# A nanobody interface on an Odoribacteraceae mobilization protein

An aspartate on a helix of the Odoribacteraceae mobilization protein formed the polar focus of the site studied here, with the nanobody's CDR2 gathered around it. Beside it lay a hydrophobic patch and a loop with exposed backbone. Every statement about binding rests on a prediction, and the structures too were computed rather than measured.

Target sequence: MINLTKHSVNGKISVKSLVKTLDEYQAKEKELASKMFHLRGVFPRPEEYIELRSEMAQVKTTLSDLRNCLKIYCRYGNINGVEVINDCGFTPPDDWKKAERVFDTV

Starting nanobody: QVQLQESGGGLVQAGGSLRLSCAASGNISSTSAKGWYRQAPGKEREFVAAILSSGNTLYADSVKGRFTISRDNAKNTVYLQMNSLKPEDTAVYYCASENFDYWGQGTQVTVSS

Predicted starting complex, target first:
């Protein structure tokens, strides 16, 4: 869960701080994915794998939140009564749009 | 085919309340991030509120403290409770997936003085 106080600089939300946290969680996601990959052929699923899966779900939820916060903050600015500073020139990548898509229907 | 359908708009006096609903099709995950945006004639679309995958909420400064976003995952529906409405809240309100690939057709909210 994102803690806005942790990402505040002089009472303003820092995009640089949010990006740093995003990078940390992306590294954690890769670490968990590697551990789960090494257990991929073990059935029935061991308790270690089940715990990794649960931790991965939490990490993915946090990553989704961070990406959406960055998309909204970078485009629309002041959110939740707090000014947002894009103090590192971050531009959310287009592939986040695709990564958040659930389905296409016709 | 409509992926997101807004309802609940209408005419209301200043100081009044409305509750908007956004029903999402089963193709859109009930826990995916969703948001409300609005556009008044001659103005650019602006962000109103979002509810994130975790349940964390974001609000534009202009509505914080007056509007509340919520969701009912069982109904795949997101709500916007709008209290203490002002004439400047008059706009077409759109529900959107936060990846902006899916938008509803909008519902008109008109706040009279």
């Amino acid at each position: 869960m994102i803690n806005l106080t942790k990402h505040s600089v002089n009472g303003k939300i820092s995009v640089k701080s949010l990006v740093k946290t995003l990078d940390e969680y992306q590294a954690k996601e890769k670490e968990l994915a590697s551990k789960m990959f090494h257990l991929r052929g073990v059935f029935p699923r061991p308790e270690e794998y089940i715990e990794l899966r649960s931790e991965m779900a939490q990490v993915k939820t946090t990553l989704s939140d961070l990406r959406n916060c960055l998309k909204i903050y970078c485009r629309y600015g002041n959110i939740n009564g707090v000014e947002v500073i894009n103090d590192c020139g971050f531009t959310p990548p287009d592939d986040w749009k695709k990564a958040e898509r659930v389905f296409d229907t016709v | 085919q409509v992926q997101l359908q807004e309802s609940g708009g209408g005419l209301v006096q200043a100081g009044g309340s409305l509750r908007l609903s956004c029903a999402a099709s089963g193709n859109i995950s009930s826990t995916s991030a969703k948001g409300w945006y609005r556009q008044a004639p001659g103005k650019e679309r602006e962000f109103v509120a979002a509810i994130l995958s975790s349940g964390n909420t974001l609000y534009a400064d202009s509505v914080k403290g007056r509007f509340t976003i919520s969701r009912d995952n069982a109904k795949n529906t997101v709500y916007l409770q709008m209290n203490s409405l002002k004439p400047e809240d008059t706009a077409v309100y759109y529900c959107a997936s936060e990846n902006f690939d899916y938008w509803g057709q909008g519902t008109q909210v008109t706040v009279s003085s």

Residues are numbered sequentially along each chain, not by an antibody scheme. At the start, binder Leu52, Ser53 and Ser54 surrounded that aspartate, target Asp65, while binder Leu58 rested on target Cys69, Ile72, Tyr73 and Ile79.

## The CDR2 contacts and their periphery

Compared with the running best, initially the starting design, the variant carrying L58I/E98S showed a large loss of predicted affinity. Binder Leu58 had covered the hydrophobic patch and Glu98 had lain against target Asn68, but the variant could not be placed reliably. Isoleucine branches nearer the backbone than leucine and may have fitted less well, although neither mutation was tested alone.

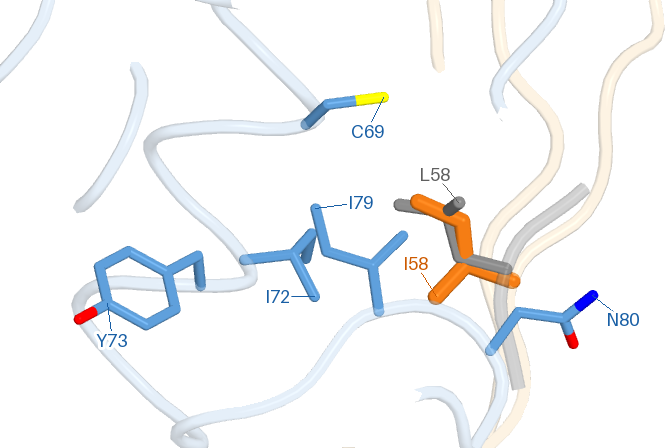
L58I is shown with target Cys69, Ile72, Tyr73 and Ile79, the old side chain in gray, the new in orange and target residues in blue. The close-ups each come from a single predicted structure, whose polar contacts are dashed; the text counts only contacts that most of the models share.

In terms of predicted binding, N27G/Y102V left the nanobody on par with the running best and was not retained. Binder position 27 had no persistent contact before or after, and Val102 gave up only the tyrosine's glancing contact with target Thr105. Both positions appeared peripheral.

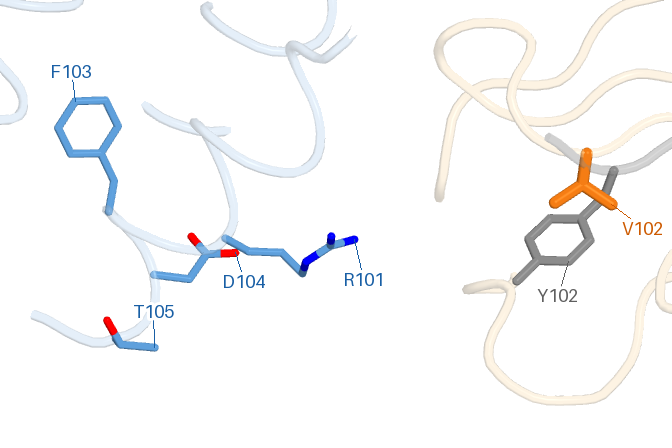
Y102V is shown with target Arg101, Phe103, Asp104 and Thr105.

The computed outcome for L52I/Y59E, against the running best, was a large loss. Binder Leu52 had leaned on target Asp65, and the backbone of Tyr59 had hydrogen-bonded to target Asn80. No dependable pose remained to show whether altered branching or added negative charge was responsible.

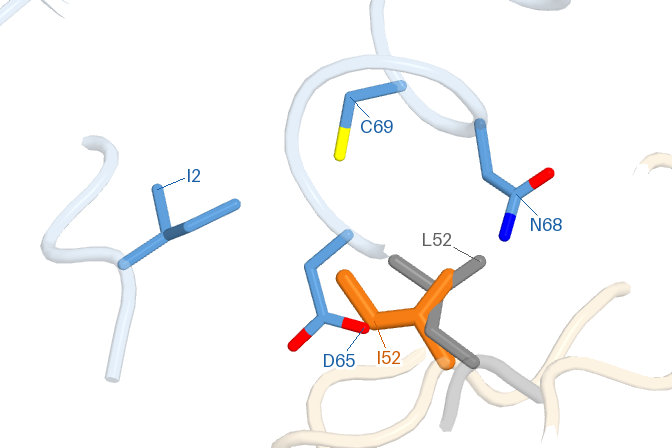
L52I is shown with target Ile2, Asp65, Asn68 and Cys69.

With S29K/A33K/Y102R, predicted binding worsened sharply, and no convincing complex emerged. Binder Ser29 had lacked a steady partner, while Ala33 and Tyr102 had only grazed target Asn68 and Thr105, respectively. A long lysine may have lacked room at position 33, but the added positive charge could also have mattered.

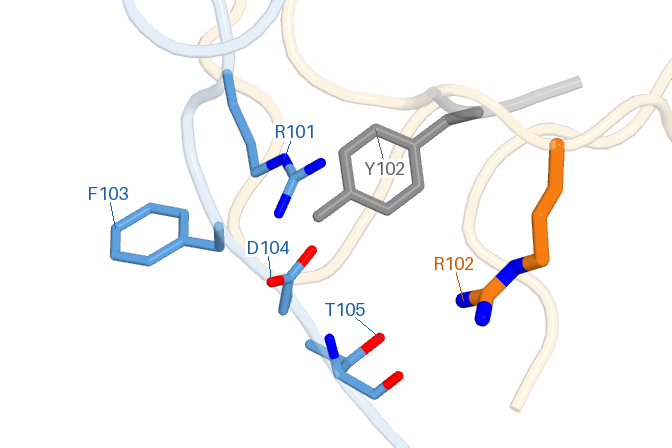
Y102R is overlaid on the earlier pose beside target Arg101, Phe103, Asp104 and Thr105.

Relative to the running best, the binder carrying L52I/S54A/N56R lost much of its predicted affinity and had no reliable placement. Alanine removed the hydroxyl through which binder Ser54 had bonded to target Asp65, and arginine added bulk where Asn56 had met target Met1. Either could have contributed, as could the recurring L52I.

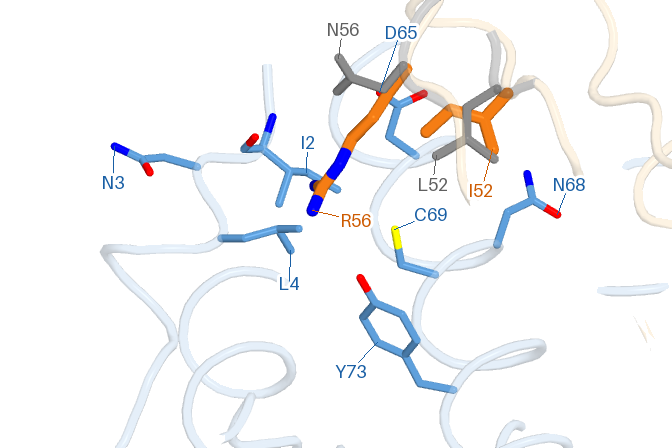
N56R and L52I are overlaid on the earlier pose near target Ile2, Asn3, Leu4 and Asp65.

The mutations I28L/L58Y/Y59F were predicted to make the binder far inferior to the running best, with no well-defined pose. Binder Ile28 had made no lasting contact, and phenylalanine could in principle preserve the backbone bonds from position 59 to target Asn80. Suspicion therefore fell on Tyr58, perhaps too large and rigid for the hydrophobic patch.

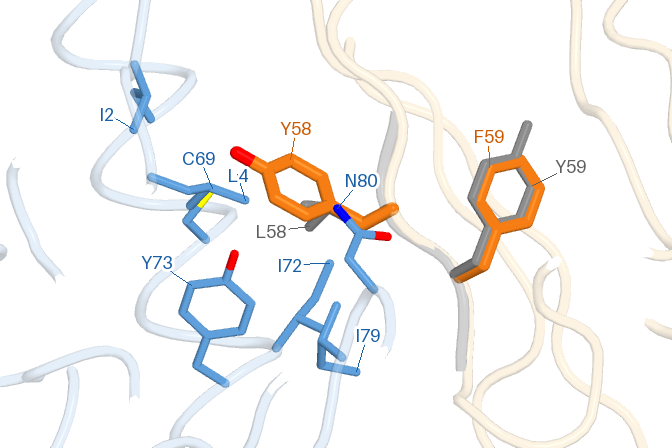
L58Y and Y59F are overlaid on the earlier pose with target Cys69, Ile72, Tyr73, Ile79 and Asn80.

For L58M/Y59I, the modelled result against the running best was a wash, and the starting design was kept. Binder Met58, flexible and nonpolar, reached the same target residues as leucine, while Ile59 preserved the backbone bonds to target Asn80, which evidently needed no aromatic ring. Nearby, binder Asp61 exchanged packing against target Gly81 for a backbone bond with Asn78.

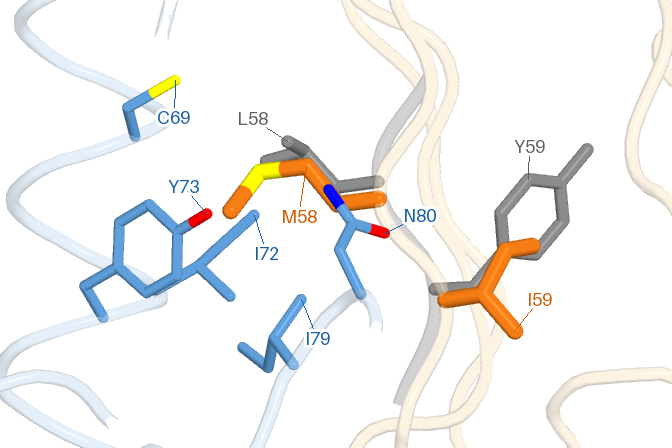
L58M and Y59I are shown with target Cys69, Ile72, Tyr73, Ile79 and Asn80.

When S29M/L52N/N99H was introduced, computed binding worsened greatly. Binder Ser29 had no stable contact to lose, and Asn99 had only brushed target Lys97, Glu100 and Arg101. Replacing the leucine against target Asp65 with a polar amide was one plausible cause, though there was no trustworthy pose to confirm it.

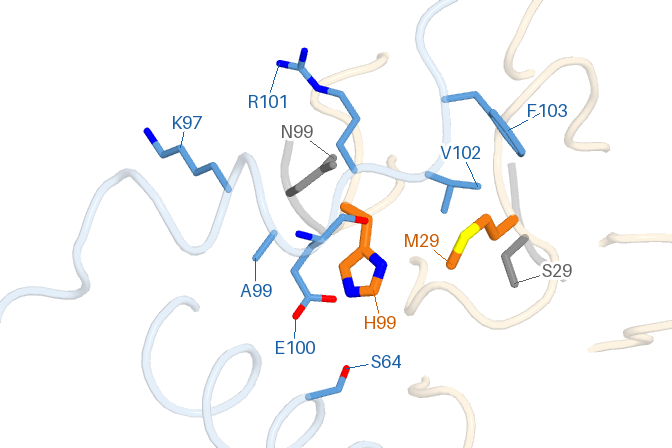
N99H and S29M are overlaid on the earlier pose near target Lys97, Glu100, Arg101 and Phe103.

## The hydrophobic patch and the surrounding loops

In comparison with the running best, S29A/N56T/L58D brought a large drop in predicted affinity, and the binder's position became uncertain. Aspartate put a charge where binder Leu58 had covered nonpolar target side chains, which would probably be costly to strip of water. The accompanying mutations, including that of binder Asn56 beside target Met1, could not be excluded.

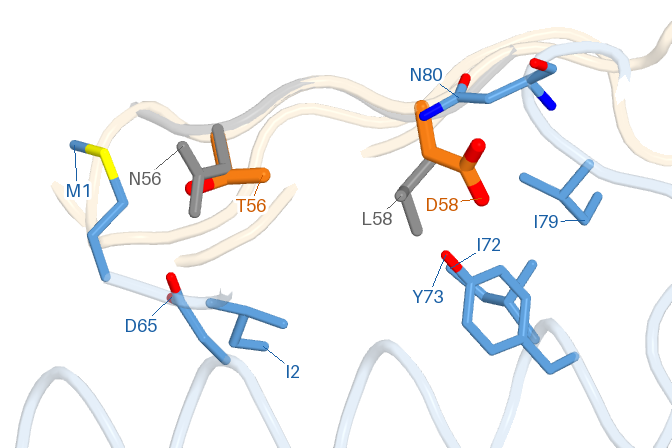
L58D and N56T are overlaid on the earlier pose with target Met1, Asp65, Ile72, Tyr73 and Ile79.

As modelled, L58P/Y59H made the binder much weaker than the running best and left it without a credible pose. Proline lacks leucine's reach and constrains the main chain. It may thus have disturbed both the hydrophobic packing and the neighbouring backbone bonds to target Asn80.

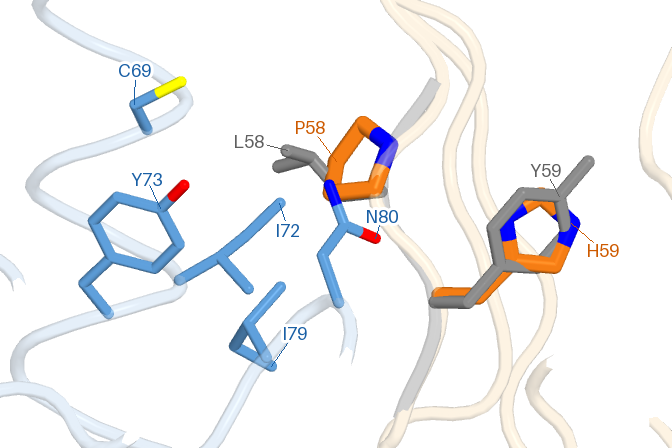
L58P and Y59H are overlaid on the earlier pose with target Cys69, Ile72, Tyr73, Ile79 and Asn80.

The predicted outcome for L58I/N99G, set against the running best, was a heavy loss. No reliable complex was obtained. Because binder Asn99 had made only marginal contacts, the reshaping of position 58 was again suspect, although glycine might also have loosened CDR3.

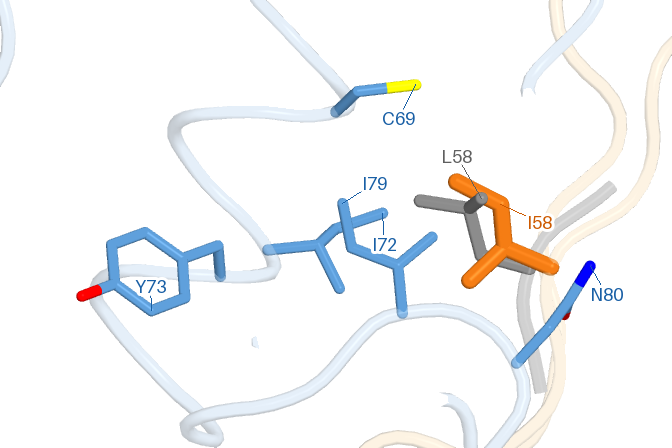
L58I is shown with target Cys69, Ile72, Tyr73, Ile79 and Asn80.

With N27S/S29T, predicted binding held, and the running best was unchanged. Neither CDR1 position engaged the target steadily before or after, consistent with the tolerance of these small polar exchanges.

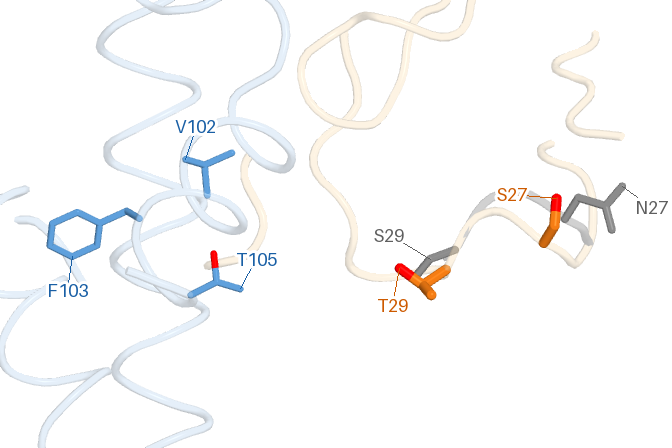
N27S and S29T are shown with target Val102, Phe103 and Thr105.

Against the running best, the variant carrying L52D/N56G/L58I showed a steep fall in computed affinity and could not be positioned with confidence. Binder Asp52 would have faced target Asp65, suggesting charge repulsion. However, the variant also removed the side chain that had touched target Met1 and reshaped the one on the hydrophobic patch.

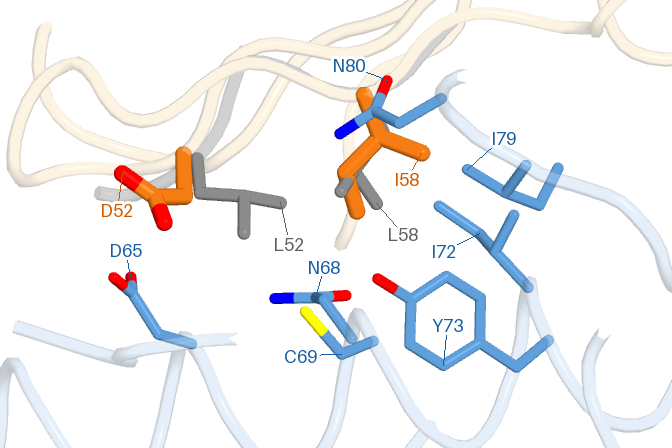
L58I and L52D are overlaid on the earlier pose with target Asp65, Asn68, Cys69, Ile72, Tyr73 and Ile79.

## The helical face opposite CDR2 and CDR3

In predicted binding, T57L/E98L made the nanobody superior to the running best, and both mutations were carried forward. Binder Leu57 kept the backbone bond to target Asn80. Leu98 still lay against target Asn68 but added a backbone hydrogen bond to Lys71, while binder Asn99 gained a hydrogen bond to Asn68. An uncharged residue at position 98 may have let CDR3 settle against the helix, although its effect was not separated from that of T57L.

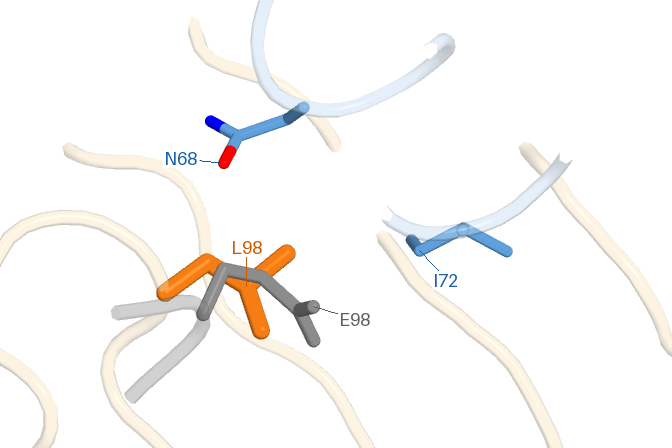
E98L is shown with target Asn68 and Ile72.

The computed outcome for I28T/S29D/S53R, relative to the new running best, was a gain, and this set was also retained. Binder Arg53 gave up the serine's hydrogen bond to target Ser64 but lay along Thr61, Ser64 and Phe103, keeping its backbone bond to Asp65. Binder Asp29 just reached target Phe103, and position 28 still had no steady partner. The long arginine's broader packing was a likely, though unisolated, explanation.

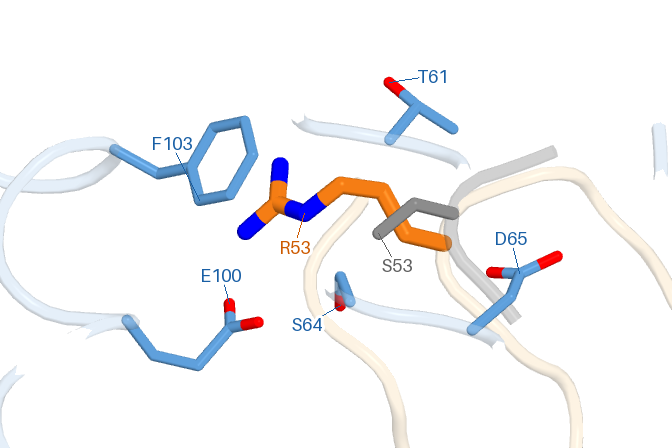
S53R is shown with target Thr61, Ser64, Asp65, Glu100 and Phe103.

With L57T/L58I/N99G, predicted binding worsened, and the running best was kept. Binder Ile58 still met target Cys69, Tyr73 and Ile79 but no longer Ile72, supporting the inference that isoleucine covered the patch incompletely. Thr57 lost the backbone bond to target Asn80, although threonine had made it in the starting design. Gly99 traded contacts with target Asn68 and Glu100 for a backbone bond to Lys71. New contacts from binder Ala33 to target Asn68 and from Arg53 to Ser64, the latter a hydrogen bond, apparently did not compensate.

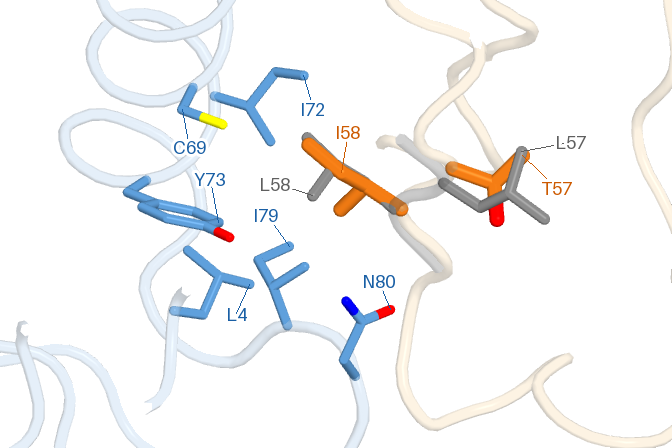
L58I and L57T are shown with target Cys69, Ile72, Tyr73, Ile79 and Asn80.

## The interface as a whole

The best design overall carried I28T/S29D/S53R/T57L/E98L. It was predicted to bind far better than the start, and its interface was modelled with moderate confidence.

Final nanobody: QVQLQESGGGLVQAGGSLRLSCAASGNTDSTSAKGWYRQAPGKEREFVAAILRSGNLLYADSVKGRFTISRDNAKNTVYLQMNSLKPEDTAVYYCASLNFDYWGQGTQVTVSS

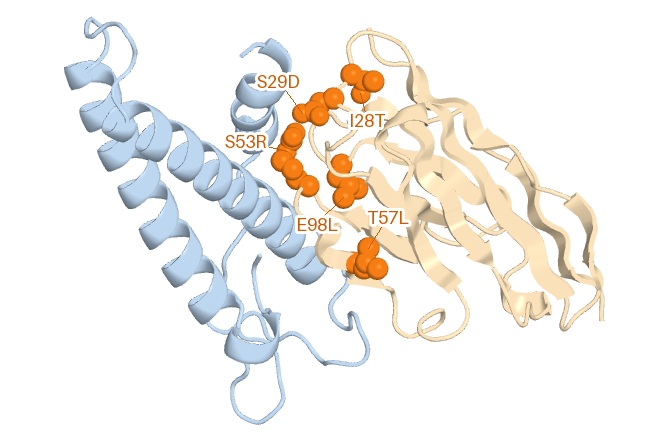
The final complex is shown with the target in pale blue, the binder in pale orange and the side chains that differ from the start as orange spheres.

The predictions favored leucine or methionine at binder position 58 to cover the hydrophobic patch, next to framework Tyr37 and Phe47 on target Tyr76. Around target Asp65, the favored design kept Leu52 and the small hydrogen-bond donors Ser54 and Asn56. Binder positions 57 and 59 held target Asn80 through the backbone and allowed some variation in side chain.

The predicted gains came from combinations that included a long arginine at binder position 53 and a nonpolar leucine at 98. In the resulting CDR3, Asn99 bonded to target Asn68, Phe100 rested on Glu100, and Asp101 formed a salt bridge with Lys97. The predictions disfavored variants with isoleucine, tyrosine, aspartate or proline at binder position 58, or isoleucine, asparagine or aspartate at 52, though always alongside other mutations. Overall, they favored preserving the central CDR2 packing while extending contacts along the target's helical face.